# Mutating a nanobody against an Enterococcus bacteriocin immunity protein

The target is a bacteriocin immunity protein from Enterococcus.

Target sequence: MSESKFVIMMNQLSVAYSDEKVAQMPKIKEMIFNAAQELEKTENTKLVGTKLCHAITLSYLETKQPFPEAVINLYYQLKHDAEIYQGIAMSTMLLPLWF

Starting nanobody, numbered sequentially along its chain: QVQLVESGGGLVQPGGSLRLSCAASRSDARFFYMGWYRQAPGKERESVASHFLGGSTTYADSVKGRFTISRDNAKNTVYLQMNSLKPEDTAVYYCTTLDLRTGEYSWGQGTQVTVSS

Structure prediction before any mutation:
């Protein structure tokens, strides 16, 4: 189970990292790469997903810059994993920030 | 650092095939991606294909359907199968990597691919 989730998340991070629009956003690339490094070290998909989802949220709140679709997709992929990790009731506290 | 050794280049007729290989000097390194760039005379270096640790791949539009990238993670070796080669594919092909643990980029010395009748 954890190996499958590890491969899935590493692929999700890779897809977002490789996006052409993300290539123009060095801070976003760095956040994704740092998450990939932590995932490789810890293999803890729930913790890494939660931390990256939080970092993306903070970046949006600080800059108010629109995010590429690839980052929005990554956020909701990670939010799904965070909701499972933290329970469904807590997911209502993680409001969509790009809309 | 990591040294990258490319092989498999050469002269081939249009429509032909070549297989490029790139082996990293250290099998214990773990790369976030391994891939290929190319540079034709008088042109800027462009991405051709990349293979990411999670299994995803990317291709330039100009090579989709003709080139296939594959990777042996245990040997830290990446391959580029080039089919249906065109004169426009003539370039020096460079292997490139991003080390997941150090964040360091590495580049090979390049291997010449020439497609000419």
């Amino acid at each position: 189970m954890s190996e499958s989730k590890f491969v899935i998340m590493m692929n999700q991070l890779s897809v977002a990292y490789s996006d052409e629009k993300v290539a123009q956003m060095p801070k976003i690339k760095e956040m994704i790469f740092n998450a990939a490094q932590e995932l490789e070290k810890t293999e803890n998909t729930k913790l890494v997903g939660t931390k990256l989802c939080h970092a993306i949220t903070l970046s949006y709140l600080e800059t108010k810059q629109p995010f590429p679709e690839a980052v929005i997709n990554l956020y909701y992929q990670l939010k799904h994993d965070a909701e499972i990790y933290q329970g469904i009731a807590m997911s209502t506290m993680l409001l969509p920030l790009w809309f | 650092q990591v040294q990258l050794v490319e092989s498999g280049g050469g002269l081939v007729q249009p429509g032909g095939s070549l297989r490029l290989s790139c082996a990293a000097s250290r099998s214990d390194a773990r790369f976030f991606y391994m891939g290929w760039y190319r540079q034709a005379p008088g042109k800027e270096r462009e991405s051709v294909a990349s293979h990411f640790l999670g299994g995803s791949t990317t291709y330039a539009d100009s090579v989709k359907g003709r080139f296939t990238i594959s990777r042996d993670n245990a040997k830290n070796t990446v391959y580029l199968q080039m089919n249906s080669l065109k004169p426009e594919d003539t370039a020096v092909y460079y292997c490139t990597t991003l080390d997941l643990r150090t964040g360091e980029y590495s580049w090979g010395q390049g291997t010449q691919v020439t497609v000419s009748s």

All structures here are predicted, and the binding outcomes are computed from them rather than measured.

## Variant 1: S56T and L100Y

The binder's S56, in CDR2, makes a backbone hydrogen bond to target N11. Its L100, in CDR3, rests against target F33, A36, Q37 and E40 and makes a backbone hydrogen bond to Q37. If S56T and L100Y are the only differences from the starting sequence, does predicted binding stay the same?

Result: No, it falls sharply, and the starting design remains the parent sequence, the one on which further mutations are made. The variant cannot be placed reliably on the target. Tyrosine may be too bulky for the leucine's site, but threonine's added methyl group could also interfere.

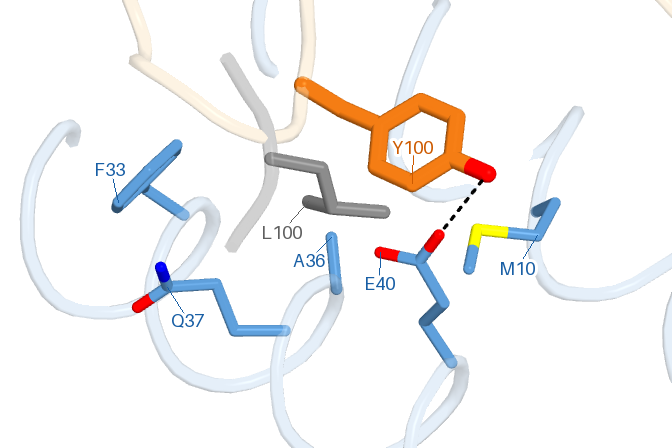
L100Y beside target M10, F33, A36, Q37 and E40, with the old side chain gray, the new one orange and target residues blue. The close-ups each come from a single predicted structure, whose polar contacts are dashed; a bond that most other predictions lack is treated as absent in the text.

## Variant 2: F32Y and F52L

The binder's F32, in CDR1, sits among target M10, S14, Y17, F33 and A36, while its F52, in CDR2, lies against target S14 and S18. Do F32Y and F52L together hurt or help predicted binding?

Result: They hurt it badly, and the parent sequence is kept. No dependable binding arrangement emerges. Tyrosine may push a hydroxyl into largely nonpolar surroundings, and leucine gives up a flat ring against the helix. Either could account for the loss.

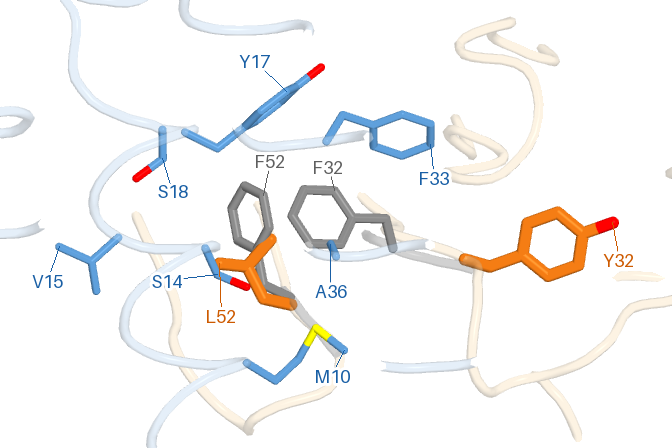
F32Y and F52L, laid onto the parent's pose, with target M10, S14, Y17, S18, F33 and A36.

## Variant 3: F52W and Y105E

The binder's F52 contacts target S14 and S18, and its Y105, in CDR3, hydrogen-bonds to target Y17. Do F52W and Y105E bring about stronger predicted binding than the parent sequence has?

Result: Yes, stronger binding is predicted, and both mutations enter the parent sequence. W52 keeps the serine contacts and also reaches target Y17, while E105 makes no lasting contact with the target. The larger ring plausibly outweighs the lost hydrogen bond, although neither mutation is tested alone.

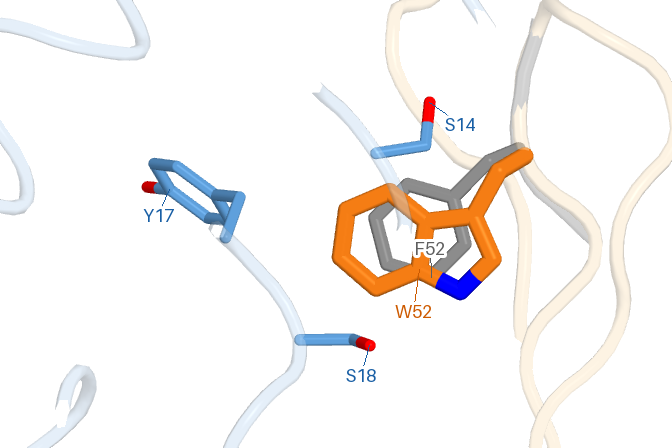
F52W with target S14, Y17 and S18.

## Variant 4: R101F

In CDR3, the binder's R101 forms a salt bridge with target E40 and a backbone hydrogen bond to target Q37. What is the predicted verdict on R101F?

Result: Detrimental, so R101 stays. F101 leans against target E40, but both polar interactions disappear. An uncharged ring is probably a poorer partner for a carboxylate than arginine is.

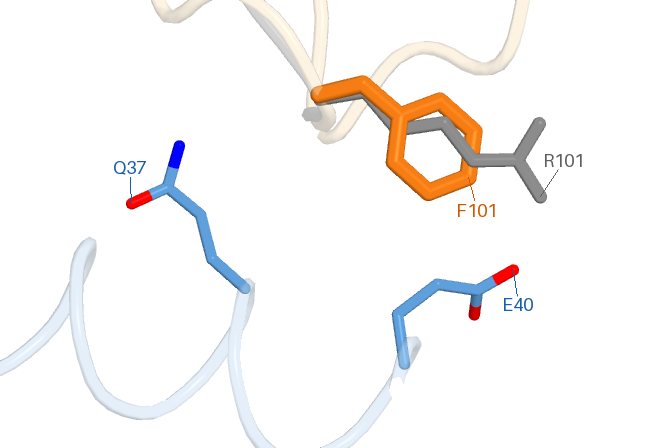
R101F with target Q37 and E40.

## Variant 5: G54A

The binder's G54, in CDR2, has no side chain and meets the target through a backbone hydrogen bond to N11. If G54A is the only difference from the parent sequence, is binding expected to stay the same?

Result: No, it is expected to increase, and A54 is carried forward. Alanine nestles against target V7, M10 and N11, though the hydrogen bond is no longer seen. Its methyl group likely fills a small space beside the nonpolar valine and methionine.

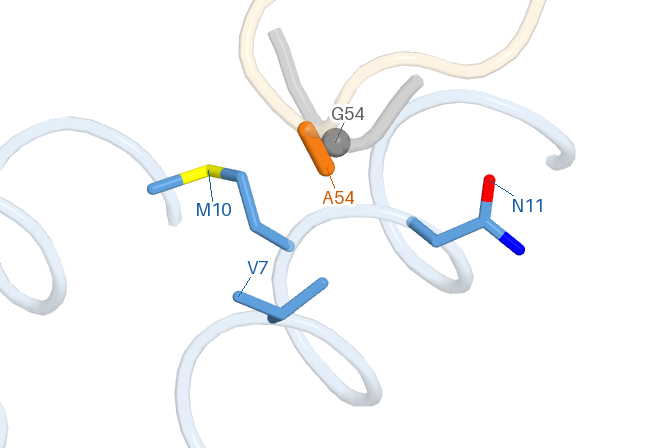
G54A with target V7, M10 and N11.

## Variant 6: L98V

The binder's L98, in CDR3, lies against the aromatic rings of target Y17 and F33. Does L98V hurt or help modelled binding?

Result: It hurts greatly, and L98 is retained. The prediction does not settle on a trustworthy complex. Valine is hydrophobic too, but it is shorter and branches closer to the backbone, so it may fail to reach the rings.

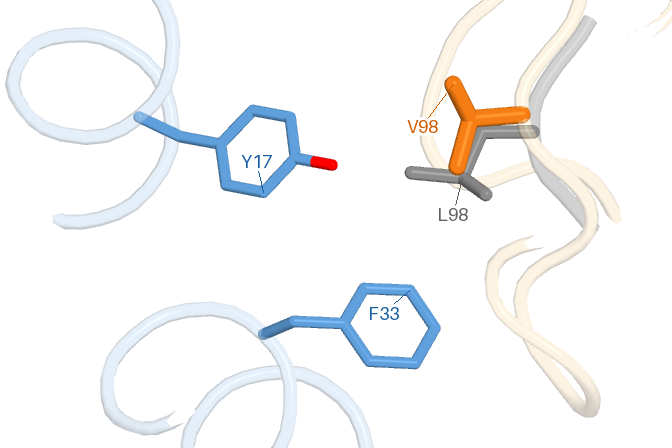
L98V with target Y17 and F33.

## Variant 7: L98T

The same binder leucine, in contact with target Y17 and F33, now becomes threonine. Does L98T bring about stronger computed binding than the parent sequence has?

Result: No, computed binding weakens severely, and the parent sequence stands. The binder's position is again uncertain. Threonine has roughly valine's shape with a hydroxyl in place of a methyl. Since both fare poorly, reach and shape seem to matter here beyond polarity alone.

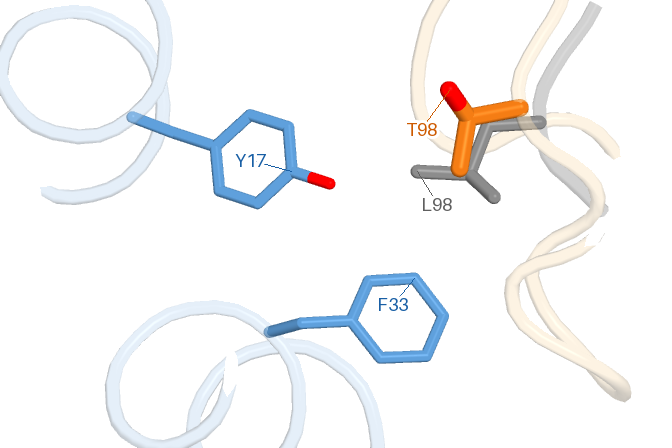
L98T with target Y17 and F33.

## Variant 8: L100A and G103N

The binder's L100 covers target F33, A36, Q37 and E40, with a backbone hydrogen bond to Q37. Its CDR3 neighbour G103 only grazes target F33 and Q37. What is the predicted verdict on L100A with G103N?

Result: Strongly detrimental, and neither mutation is kept. The modelled complex is too uncertain to show new contacts. Alanine probably gives up much of the leucine's packing, while asparagine could crowd the interface or disturb a loop shape that glycine permits.

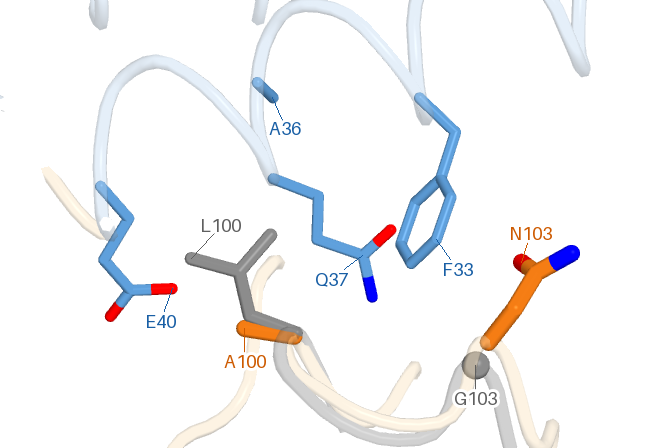
L100A and G103N with target F33, A36, Q37 and E40.

## Variant 9: L53Q and A54G

In CDR2, the binder's L53 touches target M10, and its A54 fits against target V7, M10 and N11. With L53Q and A54G as the only differences from the parent sequence, does predicted binding stay the same?

Result: No, it decreases a great deal, so L53 and A54 remain. Q53 still contacts M10, but G54 only brushes V7, M10 and N11. Removing the methyl undoes the gain of variant 5. This loss is larger than that gain, which suggests that polar glutamine also suits the methionine less well than leucine does.

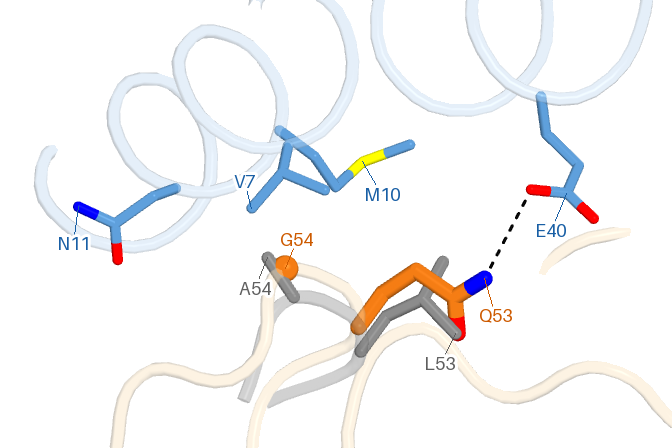
L53Q and A54G with target V7, M10, N11 and E40.

## Variant 10: L100P and R101Q

The binder's L100 sits against target F33, A36, Q37 and E40. Both it and R101 make backbone hydrogen bonds to Q37, though R101 shows no salt bridge in the current parent's model. Do L100P and R101Q hurt or help expected binding?

Result: They hurt it substantially, and both are dropped. No convincing placement is found for the binder. Proline restricts the backbone and lacks an amide hydrogen, so it may distort the stretch of loop that meets Q37. The glutamine's share of the loss is unknown.

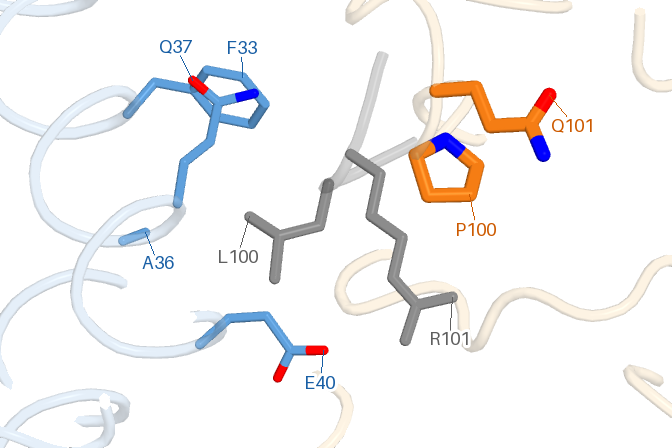
L100P and R101Q, laid onto the parent's pose, with target F33, A36, Q37 and E40.

## Variant 11: F32I

The ring of binder F32 is surrounded by target M10, S14, Y17, F33 and A36. Does F32I bring about stronger predicted binding than the parent sequence has?

Result: No, predicted binding is far weaker, and F32 stays. The variant has no well-defined position on the target. Because this mutation comes alone, it suggests that hydrophobicity is not enough here. Shorter, branched isoleucine probably cannot span the site as a flat ring does.

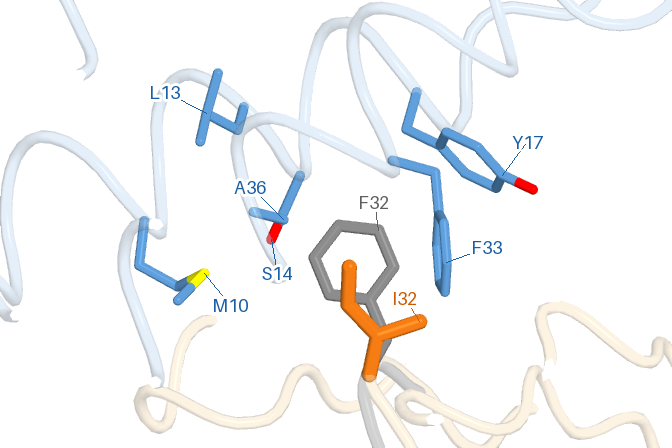
F32I with target M10, L13, S14, Y17, F33 and A36.

## Variant 12: D99G

The binder's D99 lies between L98 and L100 in CDR3 and makes only glancing contact with target F33. What is the computed verdict on D99G?

Result: Detrimental, and the parent sequence is unchanged. G99 has the same marginal contact, so the contacts do not explain the loss. One possibility is that glycine loosens the loop that positions the flanking leucines.

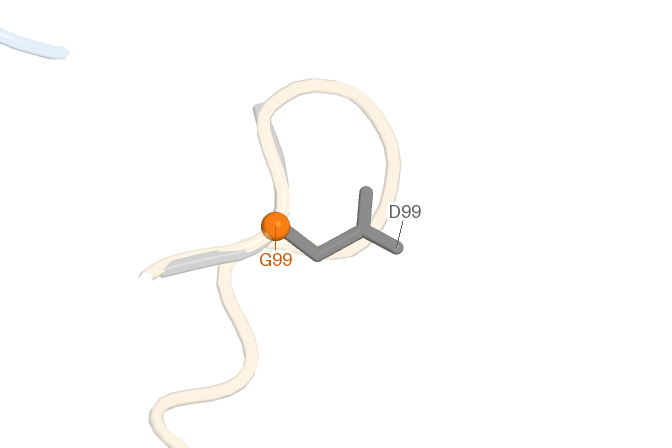
D99G, with no target residue near enough to be drawn.

## Variant 13: Y33V and R101G

The binder's Y33, in CDR1, just skims target Y17, and its R101 makes a backbone hydrogen bond to target Q37. If only Y33V and R101G differ from the parent sequence, does modelled binding stay the same?

Result: No, it decreases, and neither mutation is adopted. V33 has no consistent target contact, while G101 keeps the hydrogen bond. The cost may come from losing a positive charge near target E40, from a more flexible CDR3, or from removing the ring next to binder F32.

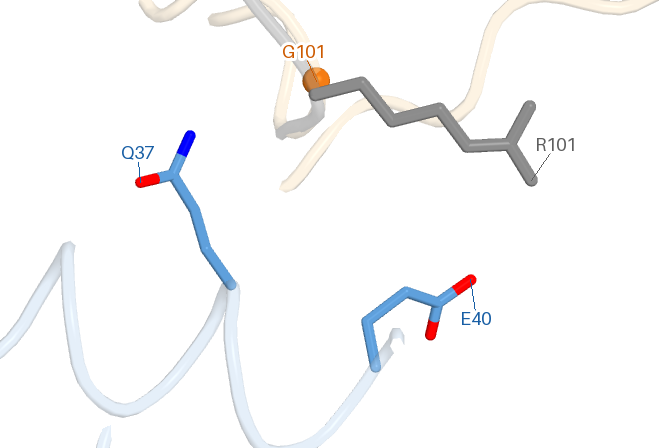
R101G with target Q37 and E40.

## Variant 14: L100Y

The binder's L100, which contacts target F33, A36, Q37 and E40 and makes a backbone hydrogen bond to Q37, now changes on its own. Does L100Y hurt or help predicted binding?

Result: It hurts heavily, and L100 is kept. As in variant 1, no reliable complex emerges, and here tyrosine alone is responsible. Together with the alanine and proline variants, each of which carries a second mutation, this suggests a site fitted to leucine's size and shape.

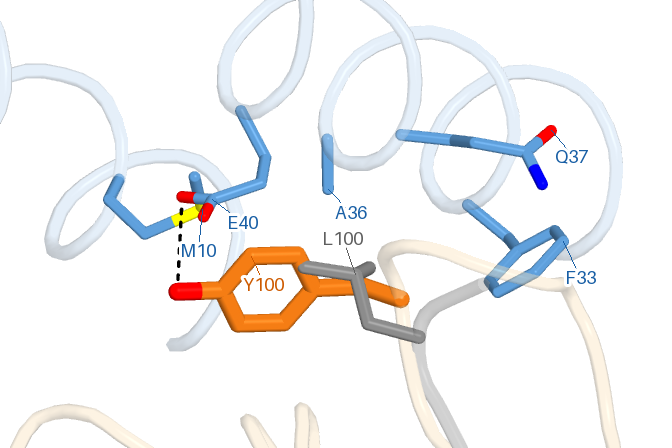
L100Y with target M10, F33, A36, Q37 and E40.

## Variant 15: F32P and D99R

The binder's F32 engages target M10, S14, Y17, F33 and A36, whereas its D99 scarcely meets target F33. Do F32P and D99R bring about stronger computed binding than the parent sequence has?

Result: No, computed binding drops steeply, and the parent sequence holds. The prediction leaves the binder's placement unresolved. Proline removes the aromatic ring and may bend CDR1, which would fit the loss with F32I. Reversing the charge at position 99 could also contribute.

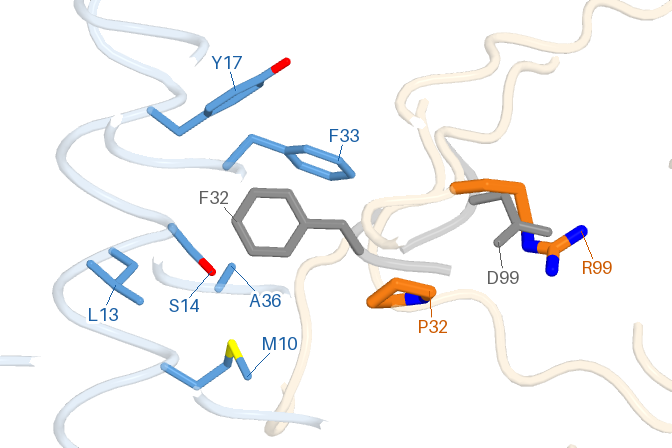
F32P and D99R, laid onto the parent's pose, with target M10, L13, S14, Y17, F33 and A36.

## Variant 16: S56A

In the parent sequence, the binder's S56 in CDR2 hydrogen-bonds to target N11. What is the predicted verdict on S56A?

Result: Strongly beneficial, and A56 joins the parent sequence. It rests against N11 and makes a backbone hydrogen bond to it. Nearby, binder A54 gains its own backbone hydrogen bond to N11, and binder T58 comes into contact with target S18. Removing the hydroxyl may let CDR2 settle more closely along the helix.

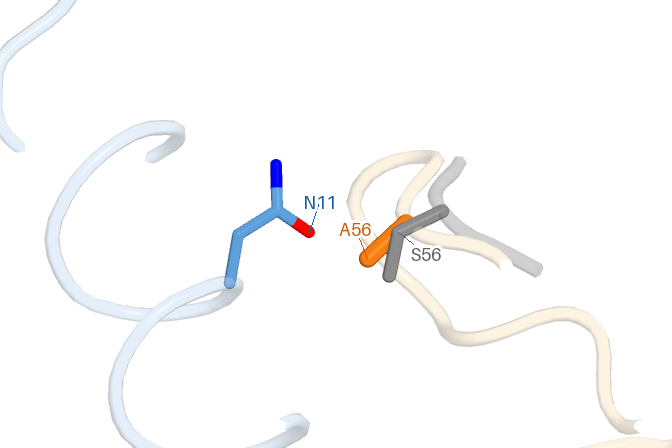
S56A with target N11.

## The design with F52W, G54A, S56A and Y105E

Variant 16 is the best design overall, with predicted binding far better than that of the starting nanobody.

Final sequence: QVQLVESGGGLVQPGGSLRLSCAASRSDARFFYMGWYRQAPGKERESVASHWLAGATTYADSVKGRFTISRDNAKNTVYLQMNSLKPEDTAVYYCTTLDLRTGEESWGQGTQVTVSS

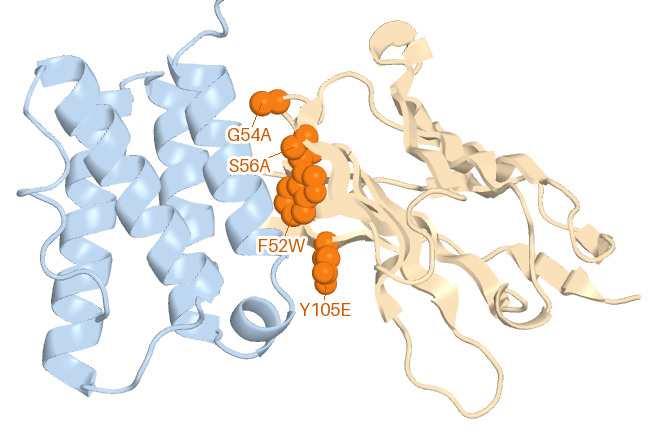
The whole final complex, with the target pale blue, the binder pale orange and the side chains changed by F52W, G54A, S56A and Y105E as orange spheres.

## What this target wants from a binder

The predictions favor well-fitted hydrophobic side chains against the target's helices. Binder F32, L98 and L100 appear to carry the interface around target Y17, F33 and A36, with phenylalanine preferred at 32 and leucine at both 98 and 100. Even the single mutations F32I, L98V, L98T and L100Y bring large predicted losses.

In CDR2, the predictions favor alanine at 54 and 56, where a methyl group provides packing while leaving room for backbone hydrogen bonds to target N11. Binder L53 offers a nonpolar partner for target M10, and binder T58 meets target S18. Tryptophan at 52 spans target S14, Y17 and S18, though its predicted benefit is seen only together with Y105E.

Near target E40, the models favor positive charge: binder R101 and the unmutated R30 both form salt bridges with it in the final design. They disfavor an aromatic ring in place of R101, glycine at 54 or 99, and above all the tested changes of size or shape at 32, 98 and 100.